A tryptophan, the only one in the binding site, stands on a helix of this helix-turn-helix domain-containing protein from Pseudomonadota. Arginines, a lysine and a histidine share the surface with it, and a 91-residue minibinder lays its second and third helices across them. All the structures and binding outcomes described here come from a model, and none has been measured.

Target sequence: MSAAYSIGDLARATGVKATTIRWYEQEGWLPPPARTEGGHRAYSEAHLRRLGFIRHARELGFDSAAIHALLDLADHPEADCSAAHRLATAQMREIDARLRRLEALRAELDRMATSCAGAVIGECRIIETLADFEHGHCDDPTHGGDRRAG

Starting binder: PSREELLERVRKLVLQMSKEEAMRILDEIDDYVSEVFGRAKERARRRAEEAGGSEEAMRELKRVLDRLNSIEDSLSQFLYDVMIMIMKIFQ

Co-folded model of the target and the binder:
Amino acid sequence: MSAAYSIGDLARATGVKATTIRWYEQEGWLPPPARTEGGHRAYSEAHLRRLGFIRHARELGFDSAAIHALLDLADHPEADCSAAHRLATAQMREIDARLRRLEALRAELDRMATSCAGAVIGECRIIETLADFEHGHCDDPTHGGDRRAG
Amino acid sequence: PSREELLERVRKLVLQMSKEEAMRILDEIDDYVSEVFGRAKERARRRAEEAGGSEEAMRELKRVLDRLNSIEDSLSQFLYDVMIMIMKIFQ
Repeated sequence: MSAAYSIGDLARATGVKATTIRWYEQEGWLPPPARTEGGHRAYSEAHLRRLGFIRHARELGFDSAAIHALLDLADHPEADCSAAHRLATAQMREIDARLRRLEALRAELDRMATSCAGAVIGECRIIETLADFEHGHCDDPTHGGDRRAG
Repeated sequence: PSREELLERVRKLVLQMSKEEAMRILDEIDDYVSEVFGRAKERARRRAEEAGGSEEAMRELKRVLDRLNSIEDSLSQFLYDVMIMIMKIFQ
């Protein structure tokens, strides 16, 4: 209780818009804040930490159900540790899958950038390869047309 | 104008937009409010420090911050109400 944050201070500290903070409050992801004598909302350090966790999880791409489950576990520390372990393990698999997709995208962009070195935009394969990325990751003959040369 | 009149004016504008456009503008306004109030609070803190941080300076800082917090809270509530209205229009 030593620190109290206005909704604006909380938003600036976490990078979460004030309207989103209000949305999370209404959805029950954040507990309702206290009110000051002046009547405005006063958020605690616990709100700050919880909102930071929610924001970070959203940035990593965890869906609302996964975030809700993690918050529920944190709210019930007496809960079975095996459930928390299973959830964390599932989350790690999701992170690993996303990292692999990002690494594949990065590698494909690197190949396209090397292939397009010195070429005009109209003849560049980057646009054509990105258009096909979702349909055939391993079946892209265009990025091989300038392999070692370029 | 009353709060209801302001919301009705906003509703008329939103009906001329896509959901994506309305939400983008709302986000920009939210960011602008955050910037303005963040700078105002920082200026107030800086002035209290420049005055030596006396008990009197700190009491005045608290009064200013409480007023800024109250106004920002009311504005954030209005913007939230607009967000809910946008979602209902494009439901």

Each mutant is made from the parent, meaning the best design so far, and is judged against it. Mutations are always in the binder.

The first mutant, S76->W, replaces a small helix 3 residue that rests against the target's I7. Computed binding goes down. The tryptophan keeps I7 and reaches target A18, but binder D30 loses its hydrogen bond to the backbone of target T19, and binder E72 comes away from target G8. The large ring probably wedges the surfaces apart, costing more than its added contact repays.

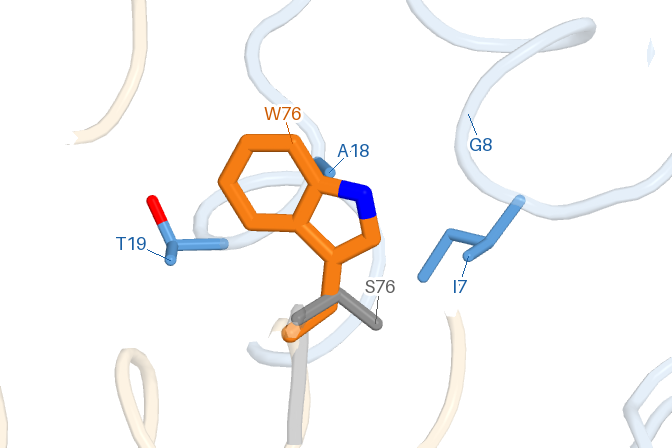
S76->W near target I7, G8, A18 and T19, with the old side chain in gray, the new one in orange and target residues in blue. Throughout, dashed lines are the polar contacts of just the one model drawn; some don't hold up in repeat predictions, and the text doesn't count them.

E72->S shortens a helix 3 glutamate that lies against target G8 and forms a salt bridge with target R12. The mutant is far less likely to bind, by the model, which finds no reliable placement for it. Serine has neither the charge nor the reach of glutamate, so the lost pairing with R12 is a likely cause.

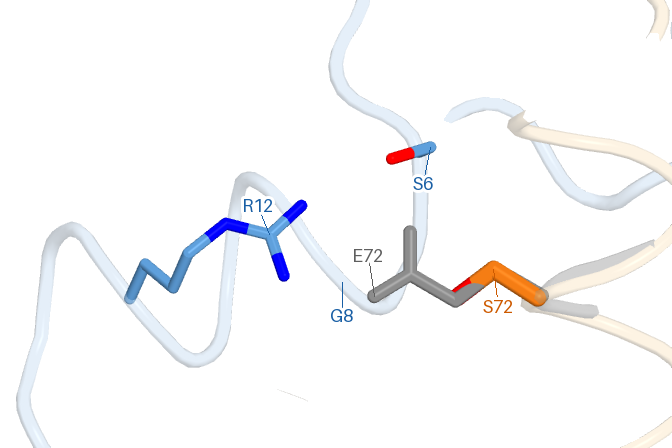
E72->S on the parent's pose, with target S6, G8 and R12.

On helix 2, D30->Y changes an aspartate that touches target K17 and hydrogen-bonds to both the backbone and the side chain of target T19. This is predicted to be very harmful, and no dependable complex emerges. A short carboxylate can accept two hydrogen bonds at close range, an arrangement that a bulky phenol presumably cannot copy.

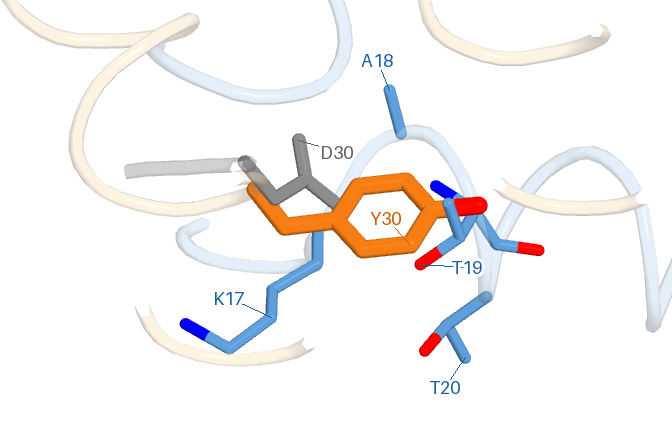
D30->Y on the parent's pose, with target K17, A18, T19 and T20.

Y80->E puts an acid in place of the helix 3 ring that lies against target R22, W23 and Q26. Computed binding drops steeply, leaving the binder's position uncertain. Although R22 offers a positive charge, this patch seems to need a broad surface to cover the tryptophan and the aliphatic stems of its neighbours.

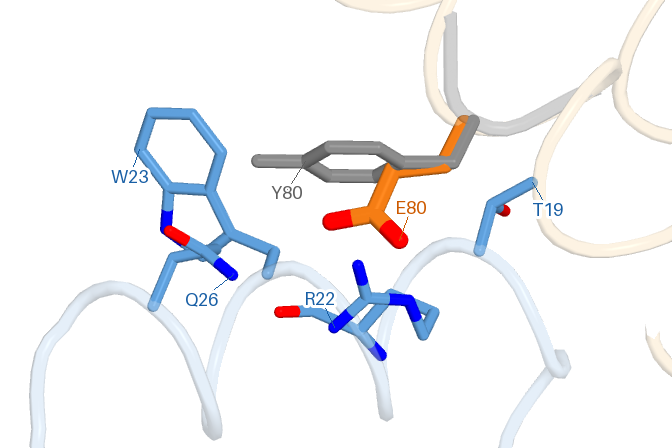
Y80->E on the parent's pose, with target R22, W23 and Q26.

G38->L + N69->G alters both contact helices. Binder G38 only grazes target R12, while N69 hydrogen-bonds to target S6 and sits against both S6 and H40. The pair is predicted to be harmful. The leucine now rests on R12, but the glycine scarcely reaches S6 or H40. Binder E72 picks up a hydrogen bond to S6 while nearing the like-charged target D9, and binder D73 gains a salt bridge with target R35 but loses its bond to the backbone of target R41. This reshuffling may be a poor trade, though the cost cannot be assigned to either mutation.

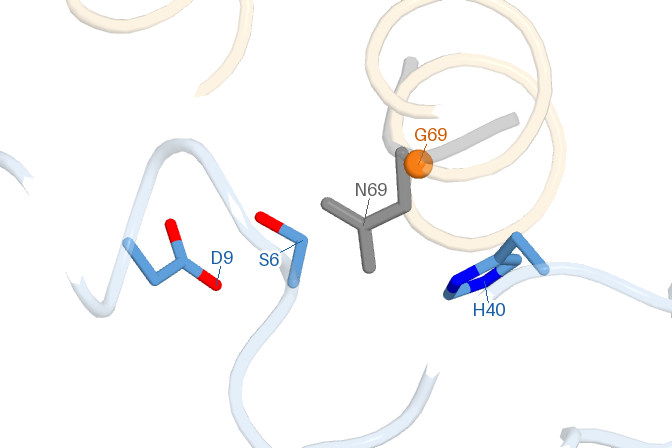
N69->G with target S6, D9 and H40.

D31->S removes the helix 2 carboxylate that forms a salt bridge with target K17. By the model, binding becomes much less likely, and no clear docking remains. Serine is polar but neutral, which suggests that the charge opposite K17 matters, even though the bridge is this residue's only contact.

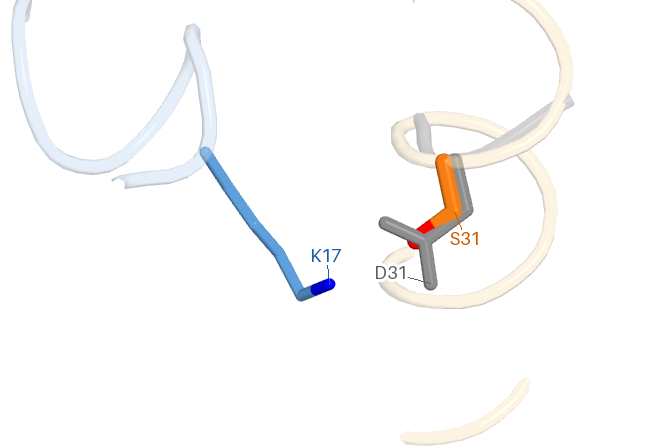
D31->S on the parent's pose, with target K17.

In E72->M + L79->W, the glutamate that meets target G8 and R12 becomes nonpolar, and a helix 3 leucine that just brushes target T19 grows larger. Computed binding goes down sharply. With no trustworthy structure to inspect, the simplest reading is that methionine cannot pair with R12, although crowding by the tryptophan may contribute.

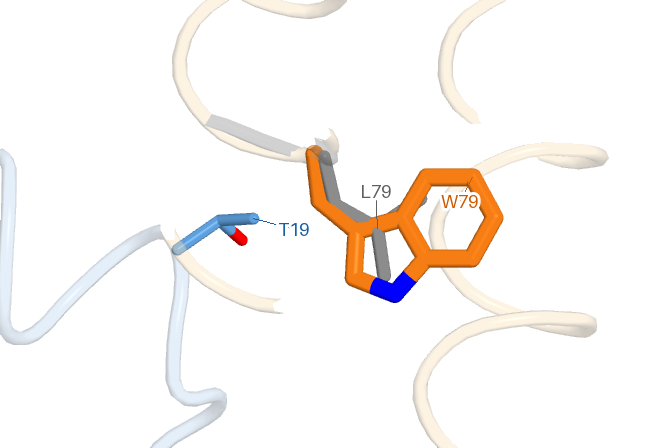
L79->W on the parent's pose, with target T19.

E72->Q + Q77->R turns the partner of target R12 into an amide and replaces a helix 3 glutamine that hydrogen-bonds to target R22 and R41. The combination is predicted to be severely harmful, and the model cannot settle on a complex. Removing a negative charge and adding a positive one probably both work against an arginine-rich surface, but their effects are not separated here.

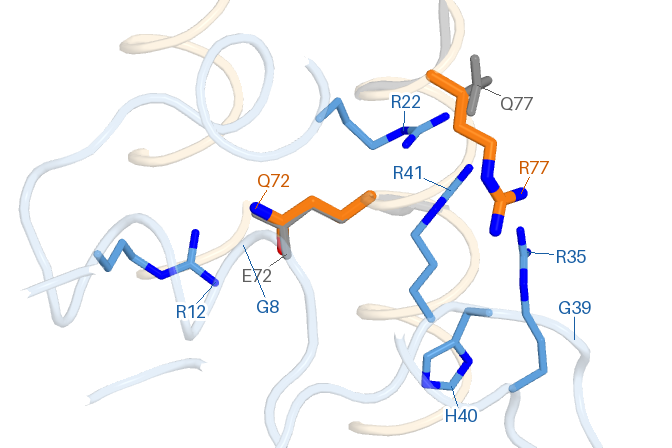
E72->Q + Q77->R on the parent's pose, with target G8, R12, R22 and R41.

Y80->F takes the hydroxyl off the ring that contacts target R22, W23 and Q26. Computed binding goes up, and this mutant becomes the parent. Phenylalanine touches the same three residues, so the contacts alone do not explain the gain. Perhaps the ring does the useful work, and the hydroxyl was costly to withdraw from water.

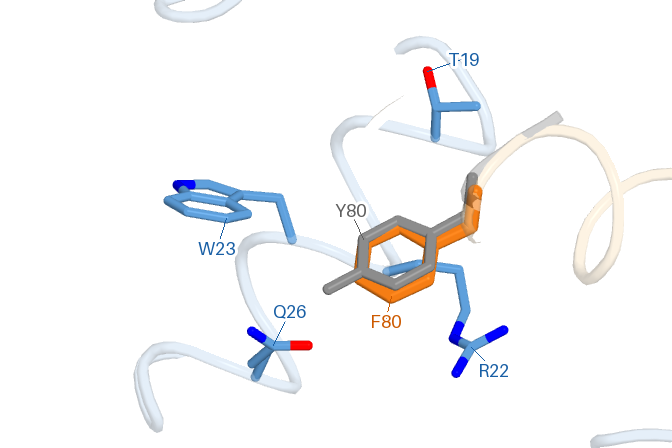
Y80->F with target R22, W23 and Q26.

D73->G deletes a helix 3 side chain that lies against target H40 and R41, holding the latter by a salt bridge and a hydrogen bond to its backbone. The model rates this mutant far less likely to bind and gives it no secure position. The aspartate appears to be an anchor, and glycine may also loosen the helix.

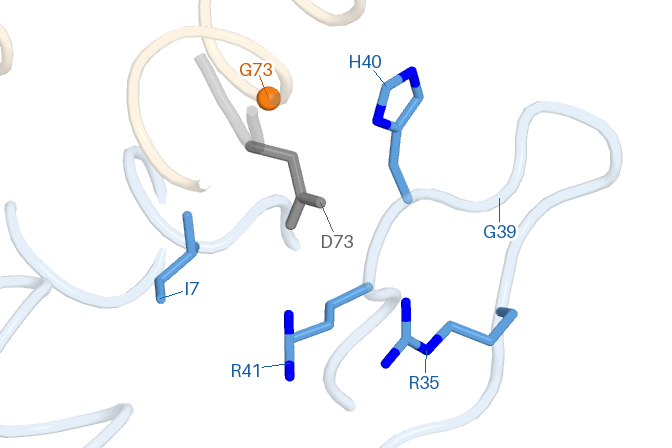
D73->G with target I7, R35, H40 and R41.

D30->N keeps the size of the residue that hydrogen-bonds to target T19 while removing its charge. A large fall in computed binding follows, with no convincing complex. Asparagine exchanges one accepting oxygen for a donating amide group, so the site probably requires the carboxylate itself as well as its shape.

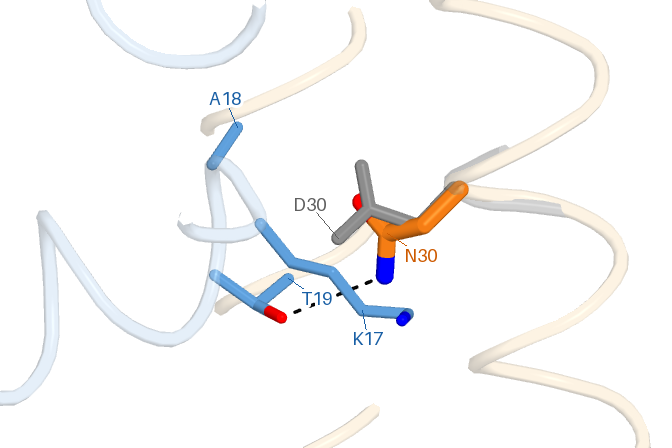
D30->N with target K17, A18 and T19.

D27->E + F80->M lengthens a helix 2 acid that touches target K17 and substitutes a flexible chain for the ring on target R22, W23 and Q26. Together they are predicted to be very harmful, and the interface is left unresolved. Loss of the flat aromatic face would fit the other results at position 80, but the change at 27 could share the blame.

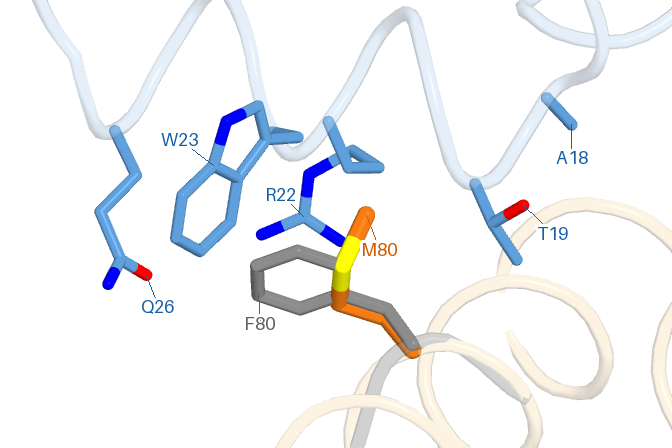
F80->M on the parent's pose, with target R22, W23 and Q26.

D30->E + S76->R extends the aspartate bonded to target T19 and places a long cation where serine meets target I7. Binding is much less likely, by the model, and no reliable arrangement is found. Glutamate may overshoot T19, and arginine brings bulk and positive charge to a seemingly tight spot. Either could be enough.

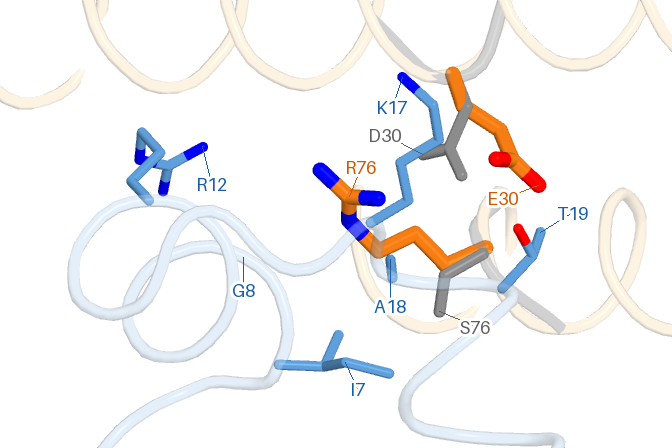
D30->E + S76->R on the parent's pose, with target I7, R12, K17 and T19.

G38->E introduces an acid at the helix 2 glycine that skims target R12. Computed binding goes down. The glutamate leans on R12 without forming a salt bridge, and binder D30 loses its bond to the backbone of target T19. As in the mutant carrying leucine here, more contact with R12 brings no net gain, possibly because a side chain disturbs how the binder sits.

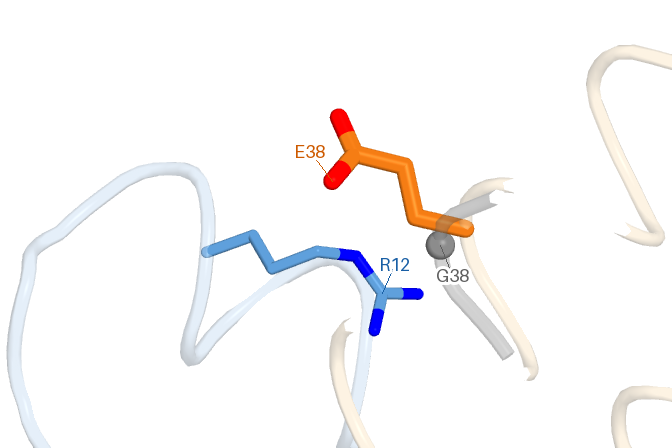
G38->E with target R12.

Next door, F37->Y adds a hydroxyl to a ring that has only glancing contact with target R12. The mutation is predicted to be helpful and joins F80 in the parent. Tyrosine still hardly touches R12, but binder D30 gains a hydrogen bond to the backbone of target A18. The benefit may be indirect, through a small shift of helix 2, since the tyrosine's own contacts do not account for it.

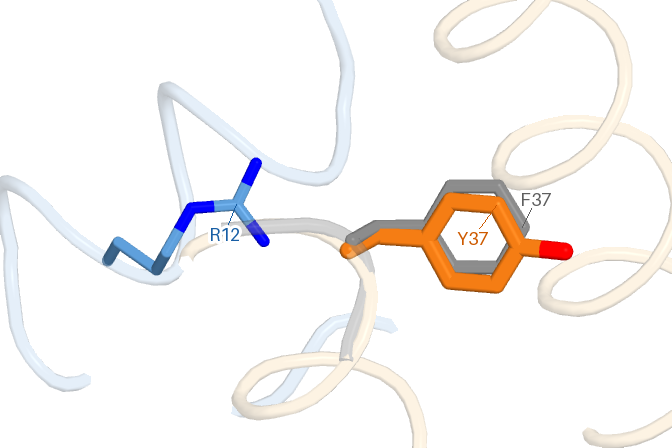
F37->Y with target R12.

N69->S + Q77->D shortens the asparagine that meets target S6 and H40, and puts an acid in place of the glutamine bonded to target R22 and R41. This mutant is more likely to bind, by the model, and both mutations are carried forward. Serine gives up S6 but stays against H40, while the aspartate forms salt bridges with both arginines. Replacing neutral hydrogen bonds with charge pairs is a plausible source of the gain, though neither mutation is tested alone.

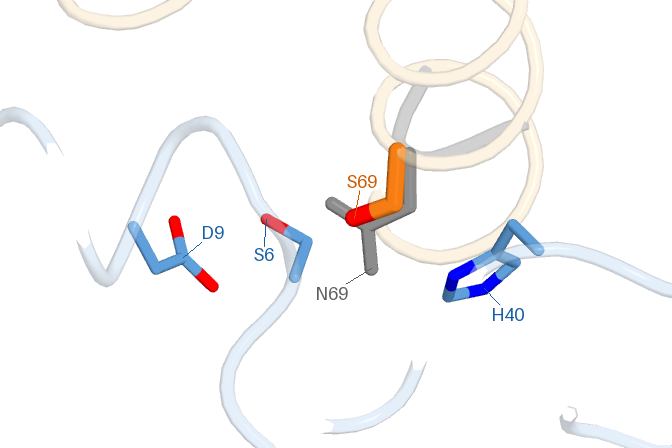
N69->S with target S6, D9 and H40.

F80->D sets a short acid where the ring covers target R22, W23 and Q26. Computed binding falls a long way, no credible complex remains, and the parent is kept. The result echoes glutamate at this position: a nearby arginine apparently cannot compensate for leaving W23 without its aromatic partner.

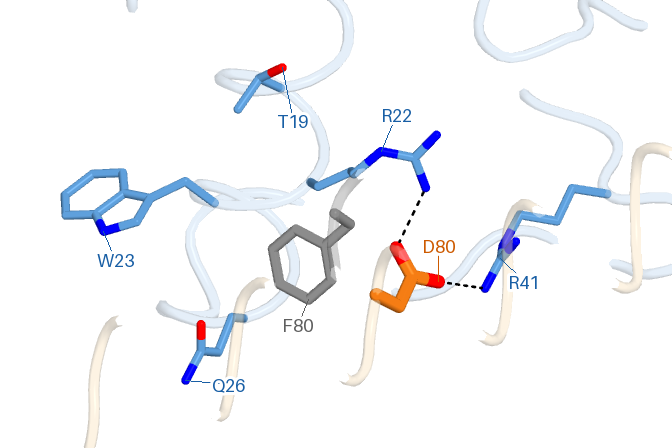
F80->D on the parent's pose, with target R22, W23, Q26 and R41.

The best design overall carries F37->Y + N69->S + Q77->D + Y80->F. Its interface is modelled with confidence, and it is predicted to be far more likely to bind than the starting binder.

Final binder: PSREELLERVRKLVLQMSKEEAMRILDEIDDYVSEVYGRAKERARRRAEEAGGSEEAMRELKRVLDRLSSIEDSLSDFLFDVMIMIMKIFQ

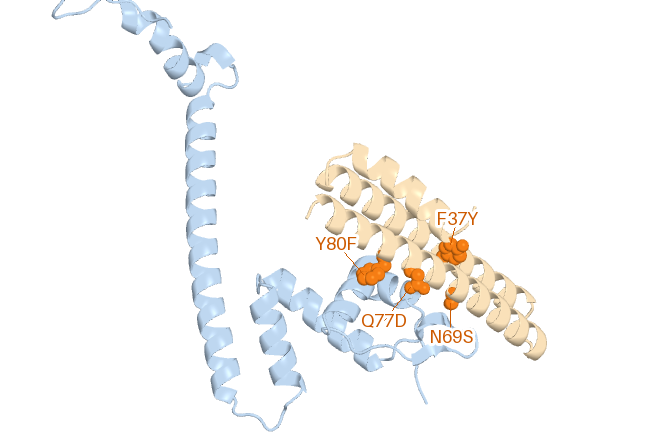
The final complex, with the target in pale blue, the binder in pale orange and the side chains that differ from the start as orange spheres.

Against this target, the predictions favor precisely placed acids beside one nonpolar patch. On binder helix 2, they call for aspartate at 30 to hydrogen-bond with target T19, and aspartate at 31 to pair with target K17. On helix 3, they call for glutamate at 72 opposite target R12 and aspartate at 73 opposite target R41. An aspartate at 77, bridging target R22 and R41, is favored in company with serine at 69. The target's W23 is best served by phenylalanine at binder position 80, with the binder's M83, I84 and M87 completing the cover. At the margin, tyrosine is preferred to phenylalanine at 37.

The predictions argue against neutralizing the anchoring acids, replacing the ring at 80 with an acid, or enlarging the small residues at 38 and 76. Added arginines also look unpromising, although they appear only in double mutants. Even on this positively charged surface, a new carboxylate is favored only where it can reach a partner without displacing a contact that already works.